The starting design was a 119-residue nanobody against the PqqA binding protein from Pseudomonadaceae.

Target sequence: MSGLTGTPDMTTLTSHHVPMIRRGFRLQFEPAQGCHVLLYPEGMIKLNDSAGEILQQVDGKRSVAEIIDNLHQRFPDVPGIDEDILAFIEVAHAQFWIELR

Starting nanobody: QVQLQESGGGLVQAGGSLRLSCAASGFSVGLNSMGWYRQAPGKEREFVAWIYFTGGTNYADSVKGRFTISRDNAKNTVYLQMNSLKPEDTAVYYCARDKDYVSSGDYYWGQGTQVTVSS

Here is the predicted structure of the unmutated complex.
Amino acid sequence: MSGLTGTPDMTTLTSHHVPMIRRGFRLQFEPAQGCHVLLYPEGMIKLNDSAGEILQQVDGKRSVAEIIDNLHQRFPDVPGIDEDILAFIEVAHAQFWIELR
Amino acid sequence: QVQLQESGGGLVQAGGSLRLSCAASGFSVGLNSMGWYRQAPGKEREFVAWIYFTGGTNYADSVKGRFTISRDNAKNTVYLQMNSLKPEDTAVYYCARDKDYVSSGDYYWGQGTQVTVSS
């Protein structure tokens, strides 16, 4: 299905983008593993704790700016948190975990 | 580009102390869980200490009470304070961060710093 606009040019991430976990992945906390995972039909990806915290904010409704604001309020003693969140979003997008709208 | 550079290793007598540093670039230590592993000759690399980005810490049983991991977000540096050193602590110490935000045991590693504890 090509409803995700095919292959748009997304060379620059901006704070106005709205990330969404891609169809085929499901974010879930796994008590037996003690971490969040991305489940997909052929397996799962164990996330580290920072990826888990950021992906919990990714709901297809919050912009990157809103995600940054929420996490900054929760972790106010981390300088440069916006740059780190943007860096994570870039990695997650490159790994096809998320899409950007 | 993620880079990790360890320093602070050296030769110390048993019972002594050392502080290792891991200077990070290409990411903030404050939003990334990081830690220390060590490897003695002929042995597998083993876990030493971990600091979660939320500030929680975890230690191998063999170092609990003697080693303390900490970080300085302003200097973008993680530390390992090693007290009451024993000859069995002799190893190359490596700084580590999860690669690509997965908890799979695939890490970015530093070059390592040698710690030698003489009896």

Every structure and binding effect described here was computed, not measured. Numbering runs sequentially along each chain, without an antibody scheme.

The nanobody's CDR1 loop lay against the target's Asp49, Ser50, Ile81 and Asp84, while CDR2 covered its Asp49, Glu53 and Phe75. CDR3 paired backbone to backbone with target Lys46 and Asn48 and reached the hydrophobic residues nearby. Each round mutated the parent sequence, the best nanobody so far, and mutations were carried forward only where stated.

## Round 1: positions 28 and 102

The mutations were serine 28 to leucine and valine 102 to aspartate. Ser28 had hydrogen-bonded to target Asp84, and Val102 had rested on target Ile45 and Trp97. The variant ranked far worse and could not be placed reliably. Losing a hydroxyl, putting charge on a hydrophobic patch, or both may have been responsible.

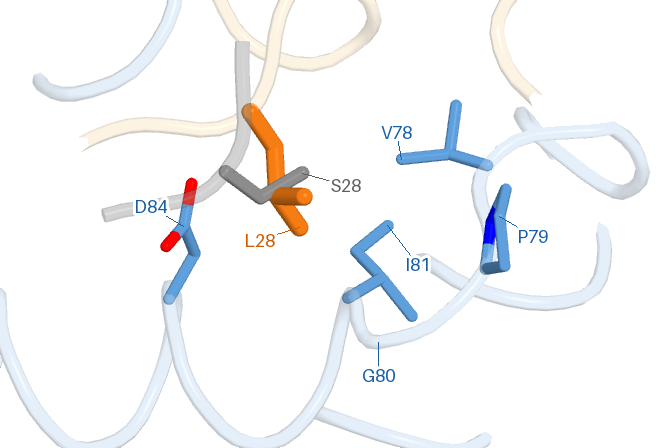
Serine 28 to leucine near target Pro79 and Asp84, with the old side chain gray, the new one orange and the target blue. These views use one predicted model apiece and draw its polar contacts as dashes; the text follows the consensus of the predictions, so the two can differ.

## Round 2: positions 31 and 32

This round changed leucine 31 to isoleucine and asparagine 32 to lysine. Leu31 had lain against target Ile81 and Asp84, its backbone bonded to target Ser50, while Asn32 only grazed that surface. The pair came out behind in the prediction, with an uncertain pose. Branching nearer the backbone, or lysine's length, may have crowded CDR1.

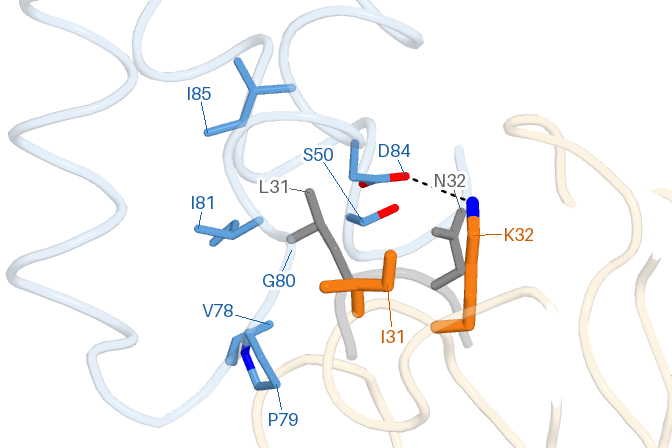
Leucine 31 to isoleucine and asparagine 32 to lysine near target Ser50, Ile81 and Asp84.

## Round 3: position 53

Mutating phenylalanine 53 to leucine replaced a ring that touched target Asp49, Ser50, Glu53 and Phe75. The result ranked far better and became the parent sequence. Leucine kept the backbone bond to Asp49 and all those contacts except Ser50, and binder Asn32 gained a hydrogen bond to target Asp84. The smaller hydrophobic side chain perhaps let the neighboring loop settle closer.

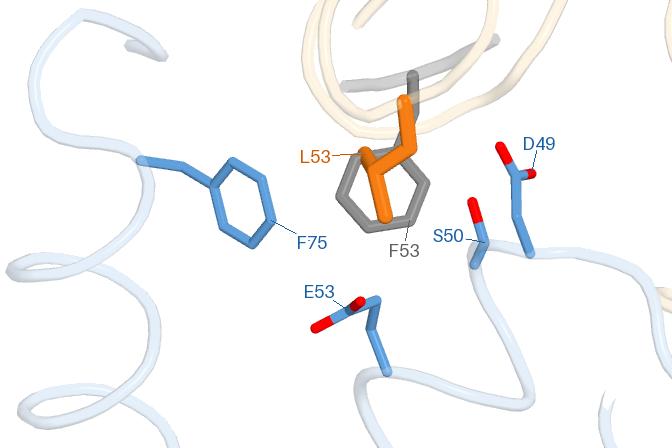
Phenylalanine 53 to leucine among target Asp49, Ser50, Glu53 and Phe75.

## Round 4: positions 27 and 102

Phenylalanine 27 to histidine accompanied valine 102 to serine. Phe27 had only brushed target Asp84, whereas Val102 sat against target Ile45 and Trp97. Together they were predicted to be very harmful. His27 made no lasting contact, Ser102 left the hydrophobic patch, and binder Ser28 lost hydrogen bonds. Contacts gained elsewhere apparently could not compensate.

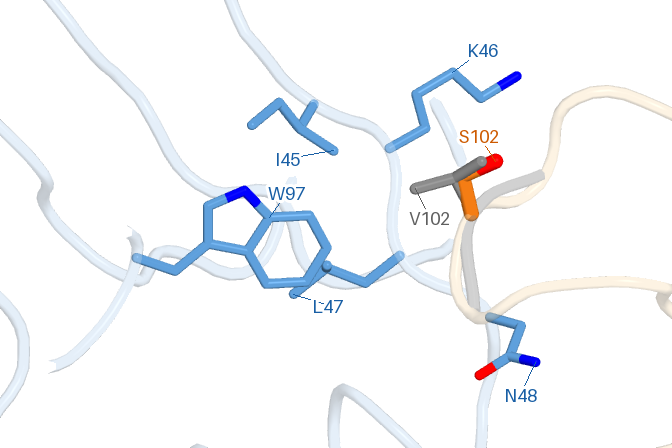
Valine 102 to serine near target Ile45 and Trp97.

## Round 5: positions 32 and 102

Next came asparagine 32 to alanine and valine 102 to histidine. Asn32 had bonded to target Asp84, and Val102 had met target Ile45 and Trp97. The variant fell far behind in the prediction, without a dependable pose. Alanine lacks the bonding amide and histidine is larger and more polar than valine, so either could have hurt.

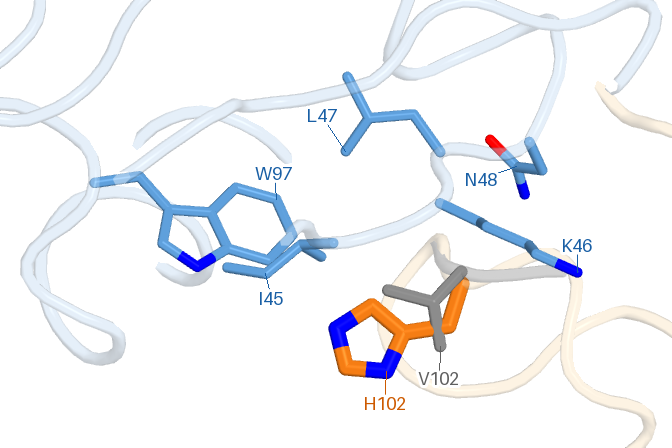
Valine 102 to histidine near target Ile45 and Trp97.

## Round 6: positions 32 and 98

Asparagine 32 to aspartate and aspartate 98 to threonine replaced the hydrogen-bond partners of target Asp84 and Asn48, respectively. This design ranked far worse, and its placement was unclear. Asp32 may have repelled the target's acid, though the threonine's share could not be separated.

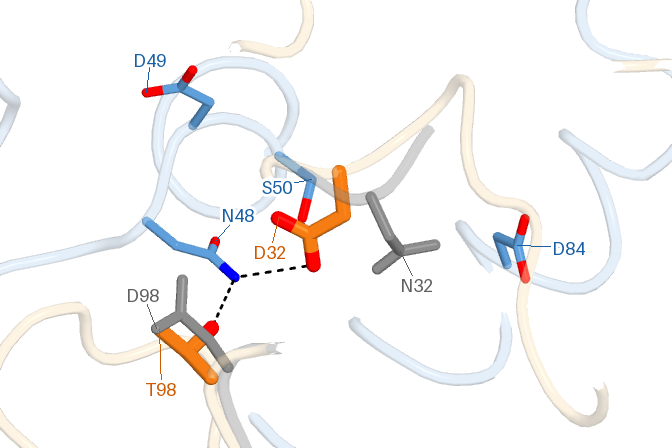
Asparagine 32 to aspartate and aspartate 98 to threonine near target Asn48 and Asp84.

## Round 7: positions 32 and 98

The same partners of target Asp84 and Asn48 were mutated, now asparagine 32 to threonine and aspartate 98 to leucine. The prediction put this pair far behind and gave no trustworthy pose. Threonine may have been too short to reach, and leucine's side chain cannot form hydrogen bonds.

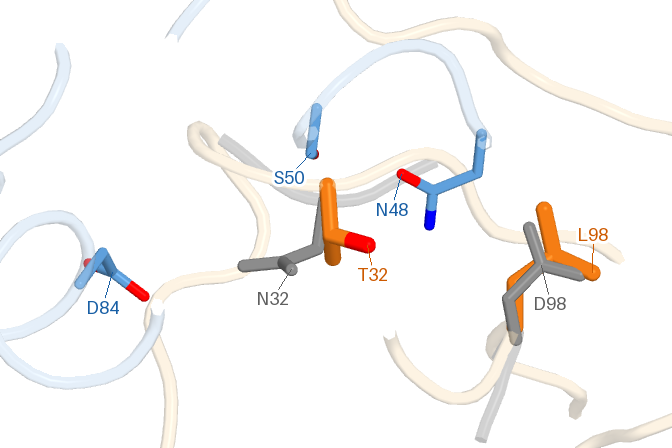
Asparagine 32 to threonine and aspartate 98 to leucine, overlaid on the parent's pose near target Asn48 and Asp84.

## Round 8: positions 52 and 98

Tyrosine 52 to asparagine was paired with aspartate 98 to threonine. Tyr52 had skimmed target Asp49, and Asp98 had bonded to target Asn48. The combination ranked far worse, with no convincing placement. Every replacement of Asp98 had fared badly, suggesting that its bond mattered, but each came with another mutation.

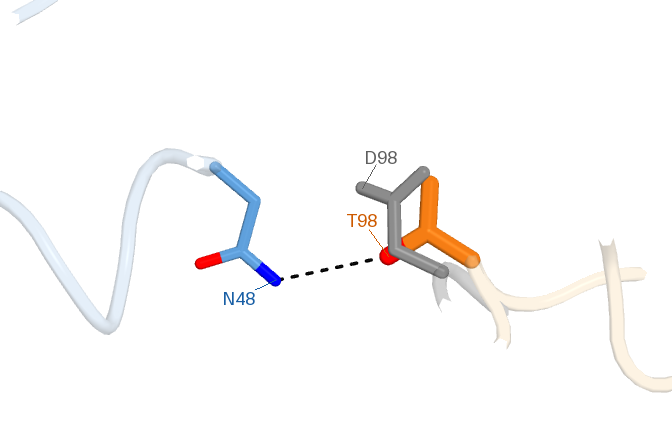
Aspartate 98 to threonine beside target Asn48.

## Round 9: position 103

The sole mutation was serine 103 to asparagine. Serine had touched target Lys46, paired with its backbone, and bonded to the backbone of target Leu47. The change was predicted to be harmless but no gain, and was not kept. Asparagine lost the Leu47 bond while retaining the Lys46 contacts, which probably mattered more.

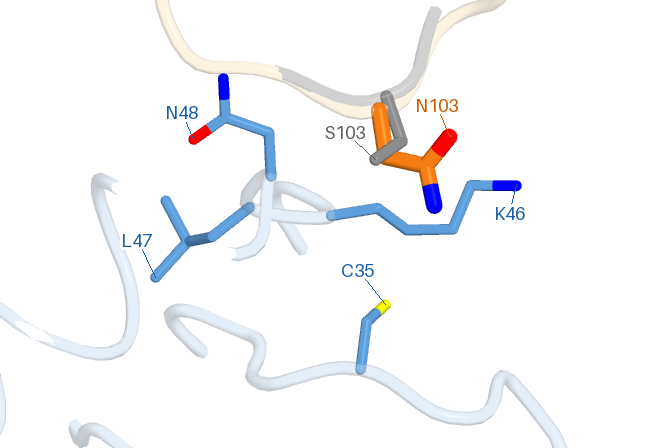
Serine 103 to asparagine beside target Lys46 and Leu47.

## Round 10: position 101

Tyrosine 101 to phenylalanine removed the hydroxyl from a ring lying on target Phe88 and Val91. The variant ranked about level, so the parent sequence stayed. Phenylalanine kept those contacts and the backbone bond to target Asn48, and also touched target Ala87. The hydroxyl therefore seemed dispensable.

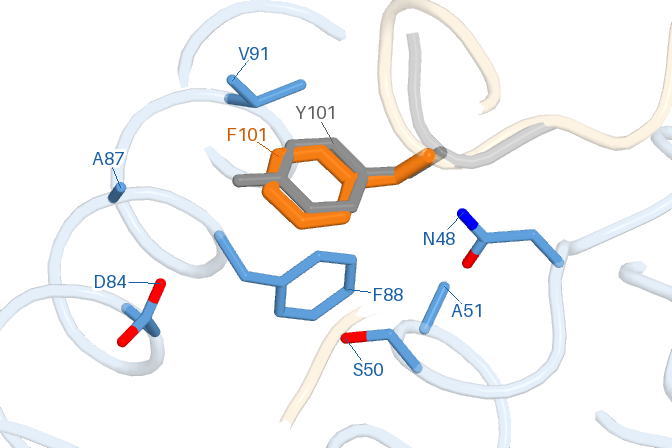
Tyrosine 101 to phenylalanine near target Ala87, Phe88 and Val91.

## Round 11: positions 54 and 104

Threonine 54 to arginine and serine 104 to aspartate altered residues with no consistent target contact in the parent sequence. They came out ahead in the prediction and were carried forward. Arg54 formed a salt bridge with target Glu53, despite the like charge of target Arg74 nearby, and Asp104 touched target Lys46, while binder Ser103 lost some contacts. Complementary charge plausibly helped at either site or both.

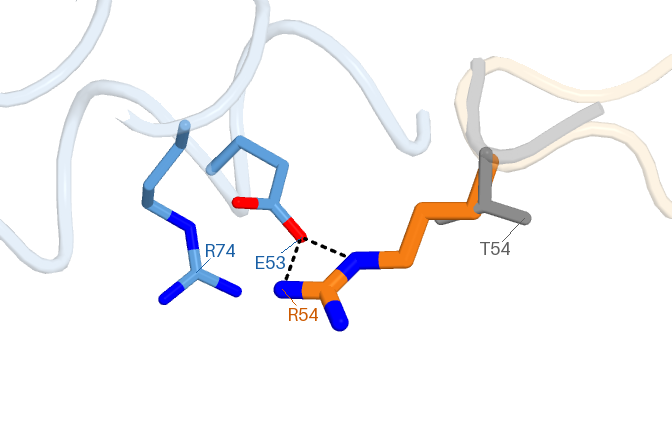
Threonine 54 to arginine near target Glu53 and Arg74.

## Round 12: positions 31 and 101

This round combined leucine 31 to asparagine with tyrosine 101 to alanine. Leu31 had nestled against target Phe75, Ile81 and Asp84, and Tyr101 against target Phe88 and Val91. The design ranked far worse, its pose unresolved. Both mutations removed nonpolar surface, a likely cost at these hydrophobic patches.

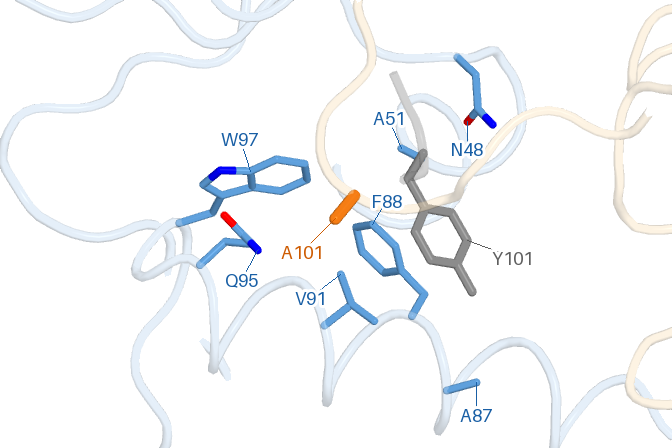
Tyrosine 101 to alanine, overlaid on the parent's pose near target Phe88 and Val91.

## Round 13: positions 53 and 54

The mutations were leucine 53 to glutamate and arginine 54 to valine. Leucine had touched target Asp49, Glu53 and Phe75, and arginine had supplied the salt bridge. The pair was predicted to be very harmful. Valine reached target Phe75, but the bridge vanished, the new glutamate sat near the target's own Glu53, and CDR1 lost hydrogen bonds. Repulsion from this acidic surface probably contributed.

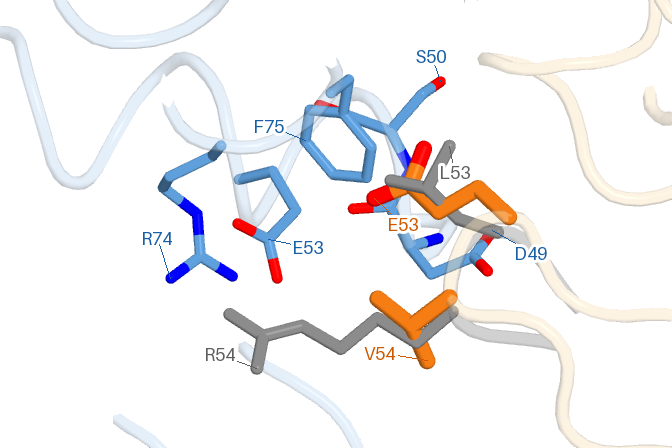
Leucine 53 to glutamate and arginine 54 to valine near target Asp49, Glu53 and Phe75.

## Round 14: positions 31 and 103

Leucine 31 to methionine came with serine 103 to isoleucine. Leu31 had contacted target Phe75, Ile81 and Asp84, while Ser103 held only its backbone bond to target Lys46. The variant ranked better and became the parent sequence. Met31 additionally reached target Ile54, and Ile103 kept the bond while lying against target Cys35, Lys46, Leu47 and Asn48. Binder Asp104 lost its contact. Fuller packing was the likely benefit, though neither mutation was tested alone.

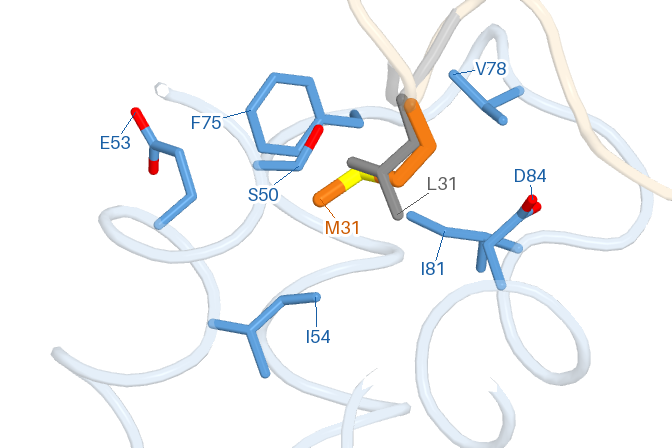
Leucine 31 to methionine among target Ile54, Phe75 and Ile81.

## Round 15: positions 53 and 101

Leucine 53 to arginine was joined by tyrosine 101 to isoleucine. Leu53 had sat among target Asp49, Ser50, Glu53 and Phe75, and Tyr101 on target Phe88 and Val91. These came out far behind in the prediction, leaving the pose in doubt. Arginine may have been too long for the site, or isoleucine a poor substitute for a flat ring.

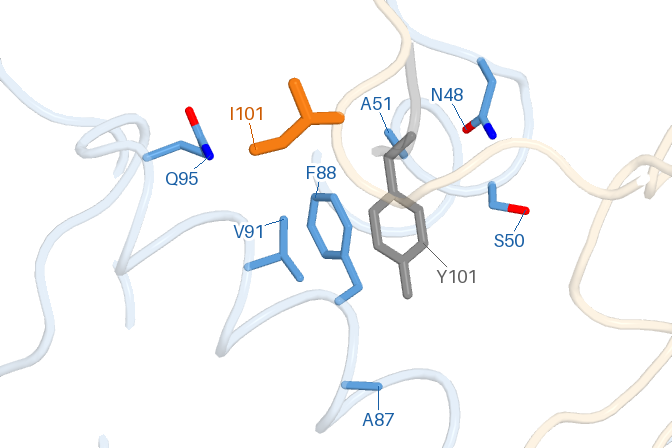
Tyrosine 101 to isoleucine, overlaid on the parent's pose near target Phe88 and Val91.

## Round 16: positions 33 and 102

This round changed serine 33 to threonine and valine 102 to leucine. Ser33 had bonded to target Asp49, and Val102 had leaned on target Trp97. The result ranked far worse. Thr33 kept its bond, but Leu102 lost Trp97 and merely grazed target Lys46. This suggested that shape mattered at 102 as well as hydrophobicity, although threonine could have contributed.

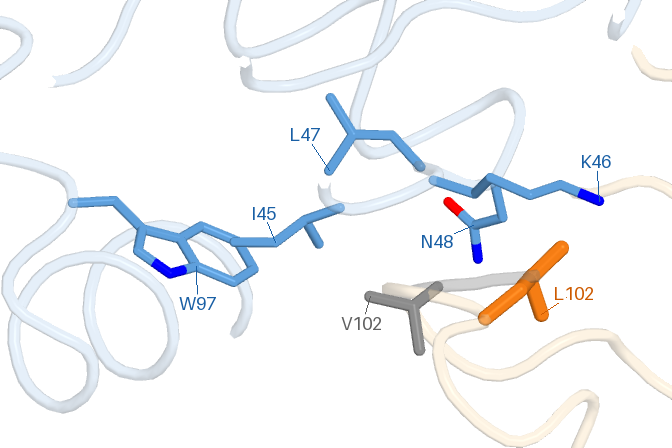
Valine 102 to leucine near target Lys46 and Trp97.

## The resulting design

The best design overall ranked far better than the start and carried Met31, Leu53, Arg54, Ile103 and Asp104.

Final nanobody: QVQLQESGGGLVQAGGSLRLSCAASGFSVGMNSMGWYRQAPGKEREFVAWIYLRGGTNYADSVKGRFTISRDNAKNTVYLQMNSLKPEDTAVYYCARDKDYVIDGDYYWGQGTQVTVSS

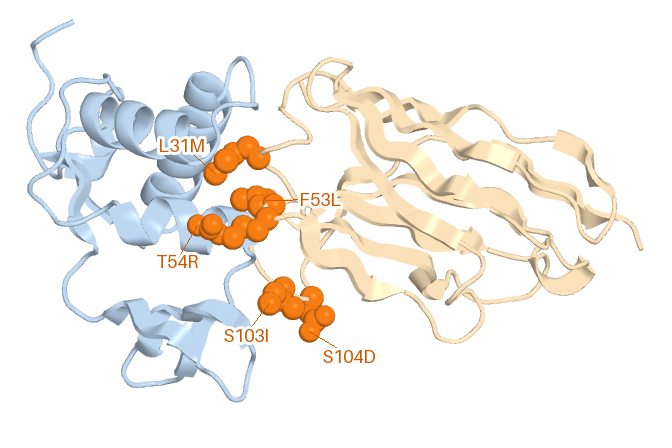
The final complex, with the target pale blue, the binder pale orange and side chains that differ from the start as orange spheres.

The predictions favored a binder with well-fitted hydrophobic side chains: methionine at 31 against target Ile54, Phe75 and Ile81, an aromatic ring at 101 on target Phe88 and Val91, valine at 102 on target Trp97, and isoleucine at 103 beside target Lys46. Leucine at 53, against target Phe75, was the only improvement isolated by a single mutation.

Around these, they favored CDR3 backbone pairing with target Lys46 and Asn48, and polar partners on the binder: Ser28 and Asn32 for target Asp84, Ser33 for target Asp49, Asp98 for target Asn48, and Arg54 for target Glu53. The changes to avoid, all inferred from paired mutations, were charge at binder position 53, isoleucine or asparagine at 31, loss of the ring at 101, replacement of Val102, and disturbance of those polar partners.